The target is the DUF6416 domain-containing protein from Streptomyces.

Target sequence: MGKPDGQELPFLLEDSAPAWARHSGGPGHDGPDWEATDLDRAVAYYEALSPTARMIFDHLRATPGRRVSCDELVRRFGLNPDGTKNNPNVVAGHMNTTGRARKESGRRYPFFWWAGKDGVGATYAVRRSVAEIFESALKA

Starting minibinder sequence: MIKEAYEEFKKIMNELGKILNEMKATKDPYYDKFSQITVEMYMYYGAELHDALIEEEEKEAKKQ

Computed backbone of the complex, before any changes:
């Protein structure tokens, strides 16, 4: 049985899924795509990430194609340490600190994001091809 | 200065985040739209402001 349309999947988008083209975008999200030979660019980008941005990126690339909610990221990494106040958009705050690294890489951001719906908040994901580039770069 | 502008931006975004949490808790019908707008502010404007901050810090480091 092939991949059924409309079926509840394990939340893994194939790289060819139309959802990637419908990301919410922004500056740097439509630039040149990552290529398999971008190993040096990937190391440089990764090493320029803040510790928090790196933890988030590692989580996203460990399950490529899964759109991870900002709420899950906040819970997993303790991103709202105030305990009495939650800011689910703090994830976007950490992600915006990757802008310089992205510009210097000459590539688009390696992650995608989508606006939230039905009270869920924004989601973030990394394509399998991009996750594989970073896996190869970080092993080298 | 760019550093002060970026800190003020983060302060404003934190206050908006508190409001968003209240909207989520009360199931405000505008929660999705306001949440989208705040993420866009980070992604569209926060990233540019942070980049400008890094550039200013690099320029200051050259003066030393």
């Amino acid at each position: 049985m092939g991949k059924p349309d409309g079926q509840e999947l394990p939340f893994l988008l194939e790289d060819s899924a139309p959802a990637w083209a419908r990301h919410s975008g922004g500056p740097g999200h439509d630039g040149p795509d990552w290529e398999a030979t971008d190993l040096d660019r990937a190391v440089a980008y990764y090493e320029a990430l803040s510790p928090t941005a790196r933890m988030i990126f590692d989580h996203l690339r460990a399950t490529p194609g899964r759109r991870v909610s900002c709420d899950e990221l906040v819970r997993r990494f303790g991103l709202n340490p105030d305990g009495t106040k939650n800011n689910p958009n703090v994830v976007a705050g950490h992600m915006n600190t990757t802008g310089r690294a992205r510009k210097e890489s000459g590539r688009r951001y390696p992650f995608f994001w989508w606006a939230g719906k039905d009270g869920v908040g924004a989601t973030y994901a990394v394509r399998r091809s991009v996750a594989e580039i970073f896996e190869s770069a970080l092993k080298a | 200065m760019i550093k002060e502008a970026y800190e003020e931006f983060k302060k404003i975004m934190n206050e908006l985040g508190k409001i968003l949490n209240e909207m989520k808790a009360t199931k405000d019908p505008y929660y999705d739209k306001f949440s989208q707008i705040t993420v866009e502010m980070y992604m569209y404007y926060g990233a540019e402001l942070h980049d400008a901050l890094i550039e200013e810090e690099e320029k200051e480091a050259k003066k030393q």

Every structure and binding outcome here comes from computation, not experiment.

Problem: Binder Y6 grazes target N96 and T97, and binder N21 hydrogen-bonds to the backbone of target N86. Is Y6->S + N21->G predicted to bind better than the starting design, our first reference?

Solution: No, predicted worse, so the reference stays. The mutant has no reliable pose, but glycine cannot supply a side-chain hydrogen bond and may loosen the binder's first helix.

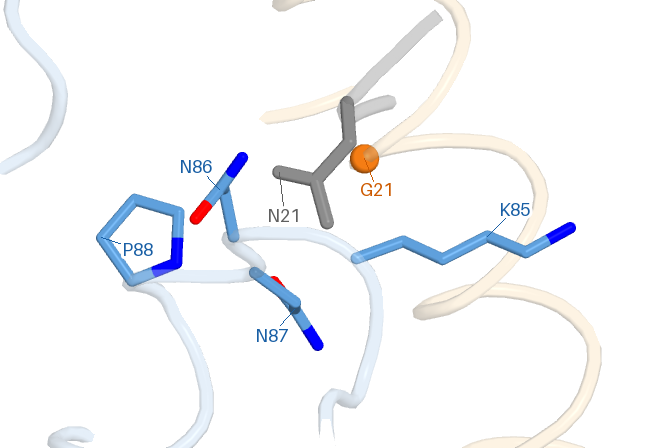
N21->G near target K85, N86 and P88, with the old side chain gray, the new residue orange and the target blue. Here and below, any dashes link polar atoms that lie close in one sampled model; the text follows the consensus of the predictions, so the two can differ.

Problem: Binder S35 brushes target N89 and G121, and binder E58 forms a salt bridge with target R100. Does S35->H + E58->D make the binder less sticky?

Solution: No, it is predicted to be about equally sticky, and is not kept. H35 rests against target P88, G121 and A122 and hydrogen-bonds to the A122 backbone, while D58 retains the bridge. Shifts elsewhere, such as binder M43 leaving target A92, may offset the gains.

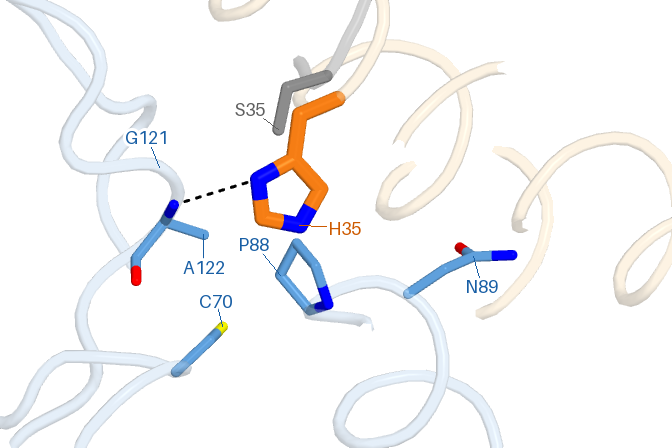
S35->H near target P88, N89, G121 and A122.

Problem: Binder Y31 lies against target G119, and binder G46 just reaches target N96. Is Y31->V + G46->H bad news for binding?

Solution: Yes, predicted binding suffers badly, and no dependable pose emerges. Histidine may crowd the target helix where glycine fits, or valine may be too short to cover the target loop.

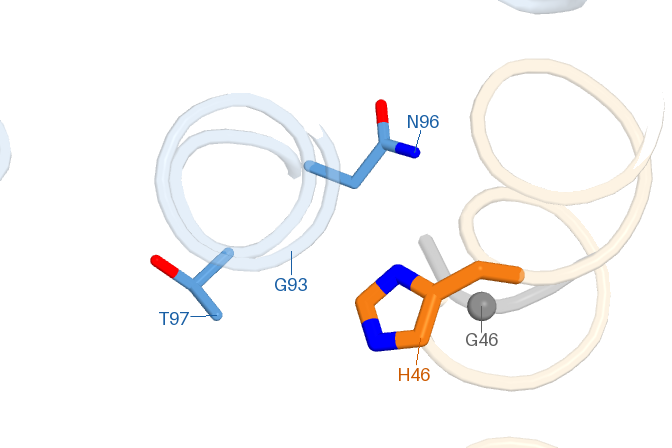
G46->H facing target G93, N96 and T97.

Problem: Binder V39 nestles against target N89, A92 and W113. Binder D51 pairs with target R100 and K103, and binder I54 leans on that arginine. Up, down or flat: binding after V39->R + D51->W + I54->Q?

Solution: Far down, in the prediction, with no trustworthy pose. Plausibly, arginine pushes bulk and charge into a largely nonpolar patch, while tryptophan forfeits the salt bridges.

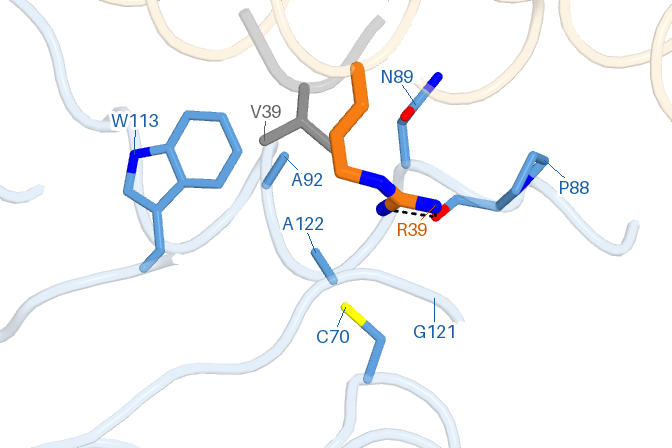
V39->R among target P88, N89, A92 and W113.

Problem: Binder S35 skims target N89 and G121, and binder H50 rests on target T97. Does S35->H + H50->S weaken or strengthen the grip?

Solution: It weakens the predicted grip and leaves the pose uncertain. Because H35 is tolerated alongside D58, suspicion falls on the loss of the H50 ring.

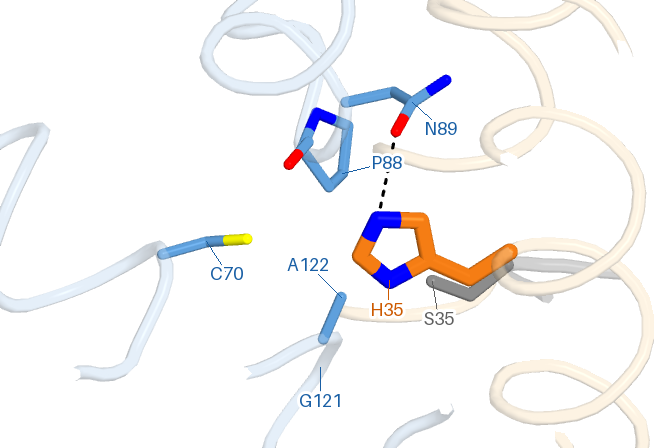
S35->H beside target P88, G121 and A122.

Problem: Binder N14 has no lasting target contact, and binder Q36 touches target A115. Is N14->D + Q36->R predicted to be the better binder?

Solution: Yes, predicted far better, and it becomes the reference. D14 forms a salt bridge with target K85, while R36 still touches A115. Binder M13 gains a backbone hydrogen bond to target N89, and binder L20 and N21 gain contacts with target N86. The new charge pair may draw the first helix toward this loop, though neither substitution is tested alone.

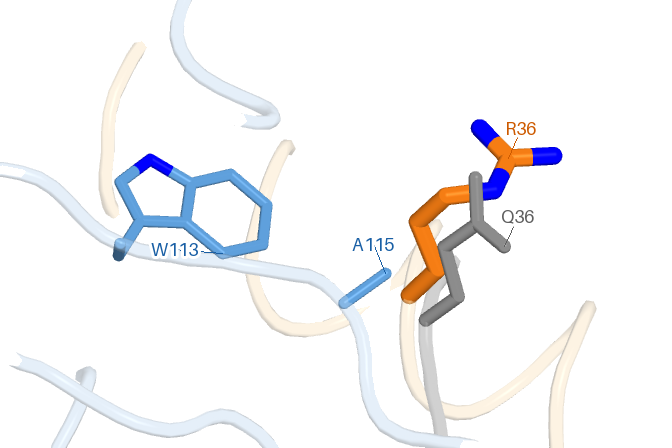
Q36->R beside target W113 and A115.

Problem: Binder T38 lightly touches target N89, and binder E48 forms a salt bridge with target K103. With T38->H + E48->Q, does the binder become less sticky?

Solution: Yes, it is predicted to be much less sticky. H38 hydrogen-bonds to target N89, but Q48 has no steady partner, and binder M13 and L20 lose their recent contacts. Both the missing charge and crowding around N89 could contribute.

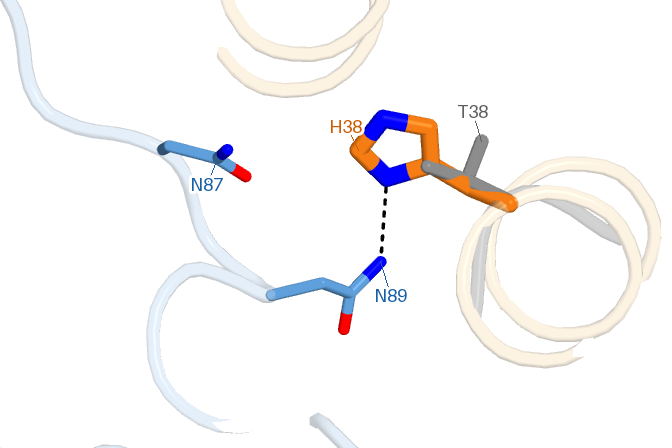
T38->H near target N87 and N89.

Problem: Binder F9 grazes target N96, while binder Y44 covers target G26 and P27 and hydrogen-bonds to the S24 backbone. Is F9->A + Y44->Q bad news for binding?

Solution: Yes, computed binding suffers. A9 has no steady contact, Q44 only brushes target G26, and binder Y42 and M43 lose some packing. Removing F9 may undermine the support between the binder's helices, so position 44 need not be responsible.

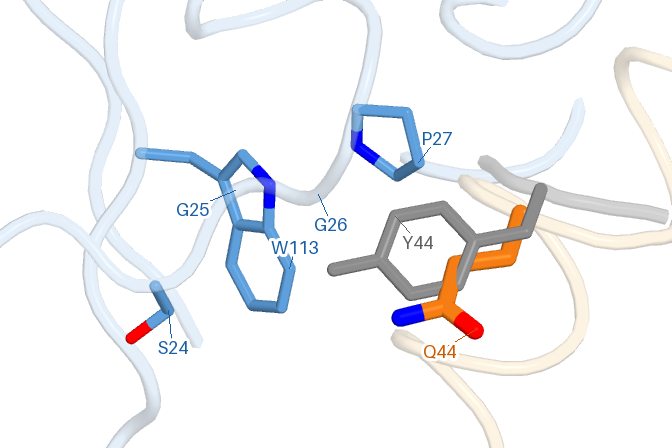
Y44->Q beside target S24, G26 and P27.

Problem: Binder K24 just reaches target D71 and G119, and binder Y44 holds target S24, G26 and P27. Does binding go up, go down or stay flat after K24->R + Y44->F?

Solution: Down, as modelled. R24 bridges to target D71 and bonds to the G119 backbone, while F44 covers target G25 through P27 without the S24 hydrogen bond. Binder D14, L20 and N21 lose contacts with target K85 and N86, which may outweigh the additions.

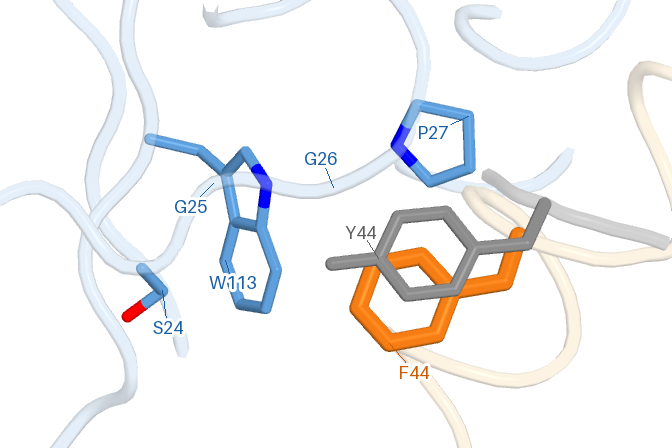
Y44->F beside target S24, G25, G26 and P27.

Problem: Binder N21 hydrogen-bonds along target T84 to N86, binder M43 sits among target M95, W113 and Y124, and binder E58 pairs with target R100. Does N21->Q + M43->G + E58->W loosen or tighten the grip?

Solution: It greatly loosens the predicted grip. No pose is convincing enough to show why, but glycine probably leaves a hydrophobic hollow empty, and the other substitutions may disrupt polar contacts.

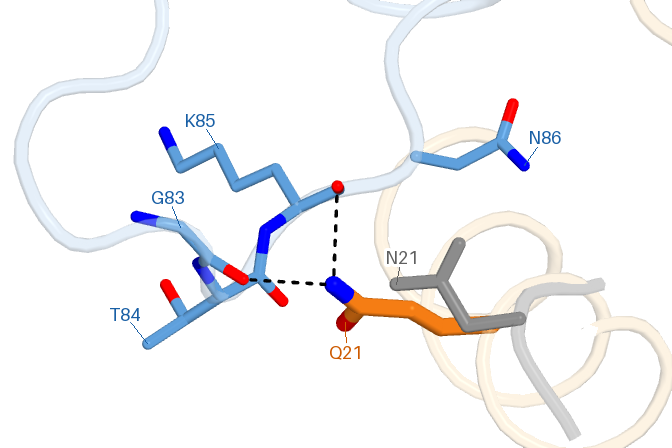
N21->Q near target T84, K85 and N86.

Problem: Binder Y6 hydrogen-bonds to target N96, and binder V39 fits against target A92 and W113. Is Y6->K + V39->L expected to bind better?

Solution: No, predicted far worse. K6 loses the bond, and L39 keeps target W113 but trades A92 for P88. The bridges from binder D14 to target K85 and binder D51 to target R100 also break, suggesting that the binder sits differently.

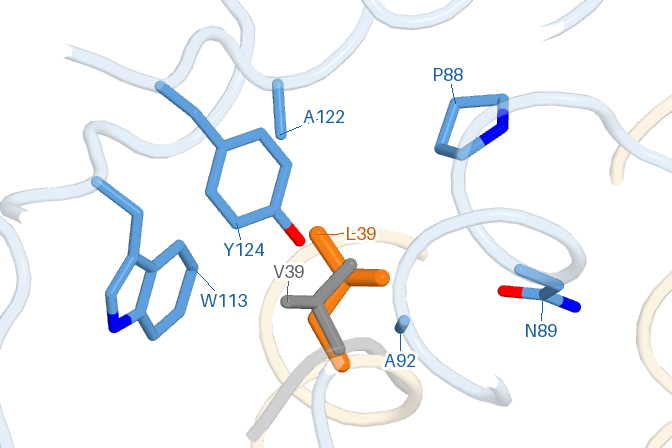
V39->L among target P88, A92 and W113.

Problem: Binder S35 brushes target P88, and binder E48 pairs with target K103. Does S35->K + E48->Q reduce stickiness?

Solution: Yes, predicted stickiness falls sharply. K35 lies on target P88 and Q48 on target P27, but the K103 bridge goes, along with first-helix contacts to target K85 and N86. Both mutants carrying Q48 fare badly, hinting that this charge matters.

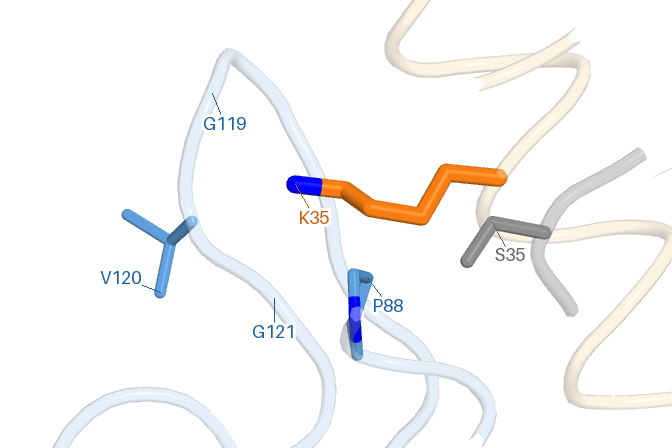
S35->K near target P88, G119 and G121.

Problem: Binder R36 touches target A115, and binder Y44 engages target S24, G26 and P27. Is R36->Q + Y44->A bad news for binding?

Solution: No, good news: predicted binding rises, and this mutant becomes the reference. Q36 still touches target A115, and A44 has no steady partner, so the contacts do not explain the gain. R36 appears dispensable, which points toward D14 for the earlier improvement.

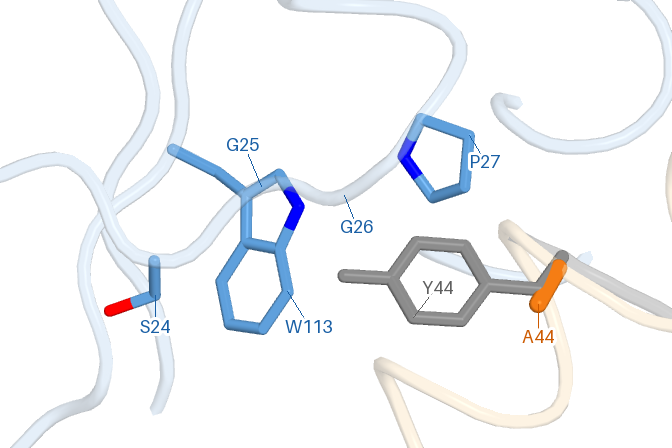
Y44->A beside target S24, G26 and P27.

Problem: Binder H50 rests on target T97, and binder I54 on target R100. Up, down or flat: binding after H50->N + I54->A?

Solution: Predicted binding goes steeply down. N50 merely skims target N96, T97 and R100, although A54 still meets R100. The smaller side chains probably cover this target helix less well.

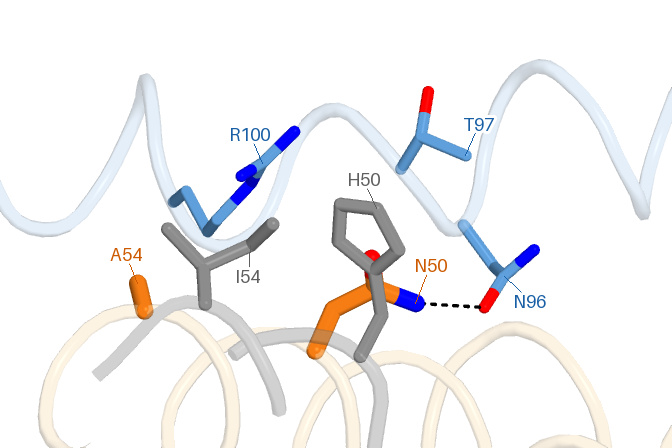
H50->N + I54->A facing target N96, T97 and R100.

Problem: Binder Q36 contacts target A115, and binder H50 contacts target T97. Does Q36->E + H50->E weaken or strengthen the grip?

Solution: It greatly weakens the modelled grip. E36 touches target W113 and A115, and E50 keeps T97 and hydrogen-bonds to target N96. However, binder D51 and E58 lose their bridges to target R100. Extra negative charge may disturb an already acidic helix.

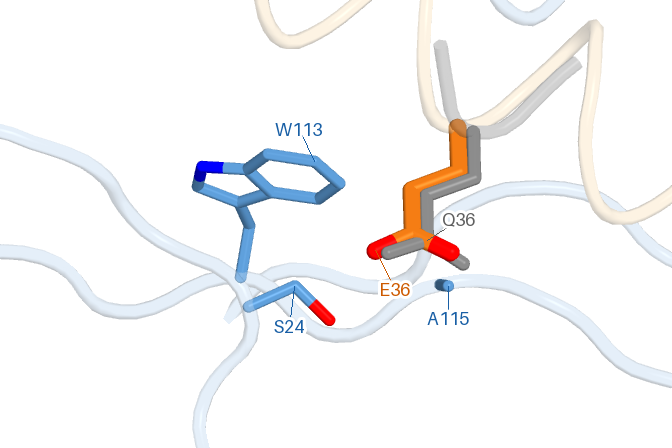
Q36->E near target S24, W113 and A115.

Problem: Binder A47 sits against target N96, while binder F9 and E55 graze target N96 and R100, respectively. Is F9->D + A47->Y + E55->S predicted to be the better binder?

Solution: No, predicted far worse. Y47 reaches target N96 and G99, while D9 and S55 have no lasting contact. The contacts explain little, but charge at position 9 may destabilize the binder, and tyrosine may be too bulky at 47.

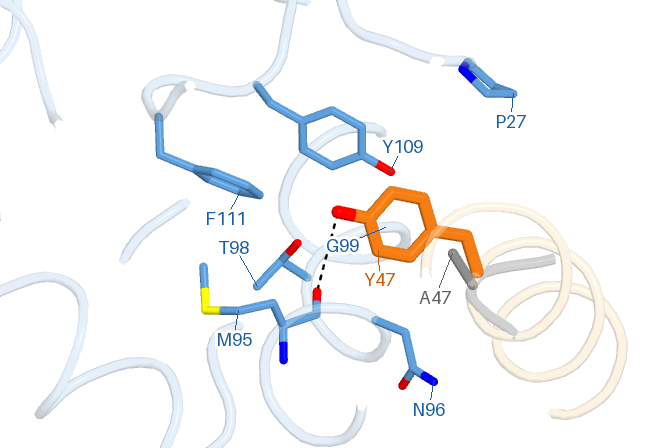
A47->Y near target M95, N96, G99 and Y109.

Problem: Binder Y6 bonds to target N96, binder Y31 covers target G119, and binder V39 meets target A92 and W113. Does Y6->N + Y31->H + V39->I leave the binder less sticky?

Solution: Yes, far less sticky by prediction, with no credible pose. Losing the tyrosines could remove useful packing, and even isoleucine may overfill the space at 39.

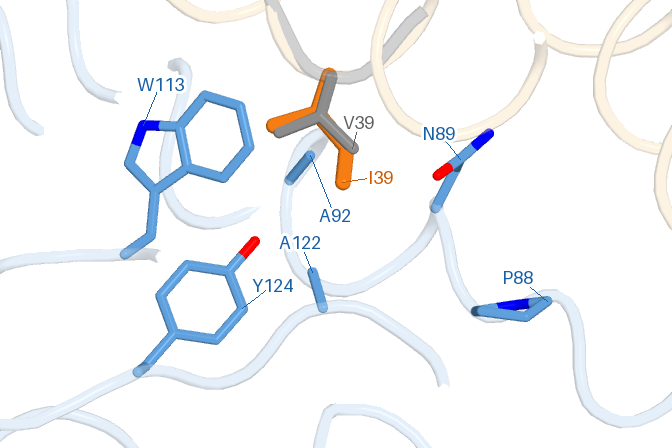
V39->I among target A92, W113 and Y124.

Problem: Binder S35 grazes target P88, binder E40 lies against target W113, and binder A44 has no steady partner. Is S35->A + E40->D + A44->Y bad news for binding?

Solution: No, predicted binding rises, making this the reference. A35 tucks against target P88, G121 and A122, D40 hydrogen-bonds to target W113, and Y44 covers target G26, P27 and H29. Binder Y31 and D32 gain contacts along target G119 to G121, though binder D14 loses its salt bridge. Small, helix-favoring alanine may let that loop settle closer, but the credit cannot be divided.

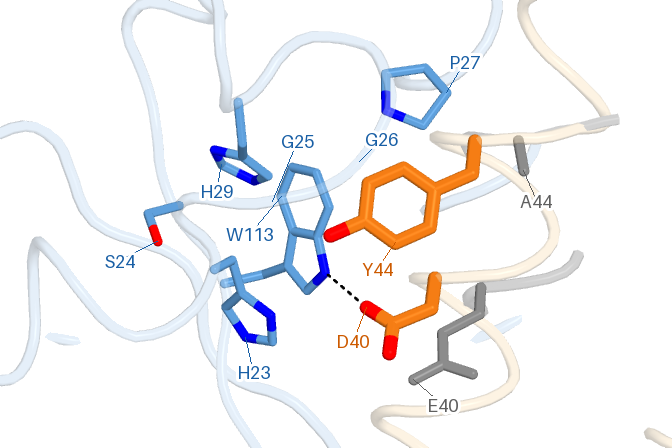
A44->Y + E40->D near target G26, P27, H29 and W113.

Problem: Binder T38 touches target N89, and binder Y42 spans target N89, A92, G93 and N96. Is binding up, down or flat after T38->V + Y42->H?

Solution: Roughly flat, as computed, so the reference stays. V38 keeps target N89, while H42 hydrogen-bonds to target N89 and N96 and retains most of the packing. Those bonds may compensate for the smaller ring.

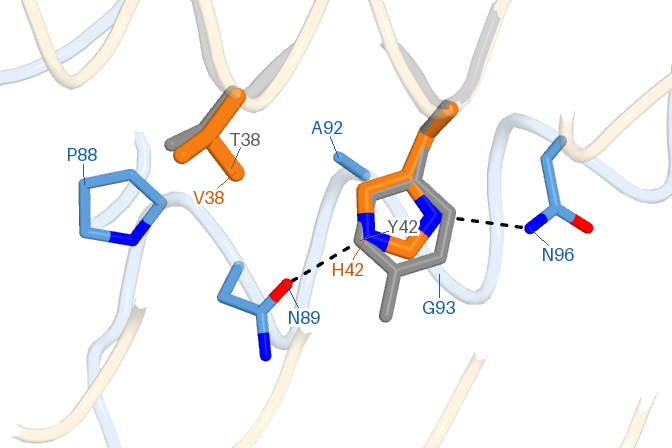
Y42->H + T38->V facing target N89, A92, G93 and N96.

The best design overall carries N14->D + S35->A + E40->D relative to the start and is predicted to bind far better, with a confidently modelled interface.

Final sequence: MIKEAYEEFKKIMDELGKILNEMKATKDPYYDKFAQITVDMYMYYGAELHDALIEEEEKEAKKQ

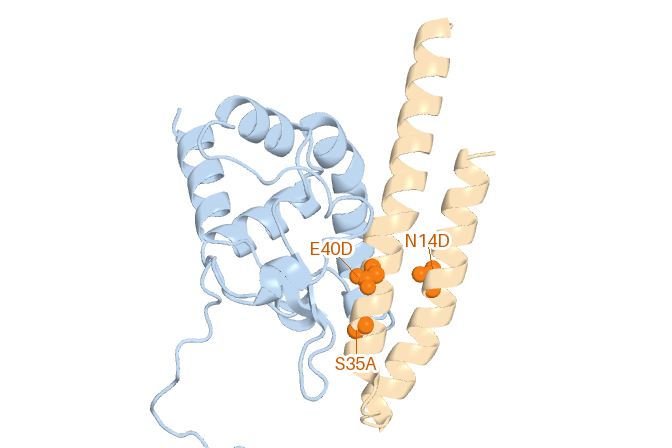
The final complex, with the target pale blue, the binder pale orange and side chains that differ from the start as orange spheres.

The predictions favor a binder whose second helix carries most of the interface. At its center, compact V39 and long, nonpolar M43 meet the patch around target W113, with a ring at binder position 42, tyrosine or histidine, lying along the target helix. Small A35, short acidic D40 and aromatic Y44 are favored as a set, although position 44 can do without its ring. Binder Y31 and D32 hold the loop around target G119. At the other end, binder H50 and I54 cover target T97 and R100, while binder acids at 48, 51, 55 and 58 complement target R100 and K103. On the first helix, the predictions favor aspartate at 14, Y6 bonding to target N96, and L20 and N21 against target N86.

The changes to avoid, inferred from mutants with several substitutions, are enlarging binder positions 39, 46 or 47, stripping the side chain from 43, replacing the rings at 6, 9, 31 or 50, and removing the charge at 48 or 51. A new local contact is seldom predicted to help when established contacts elsewhere give way.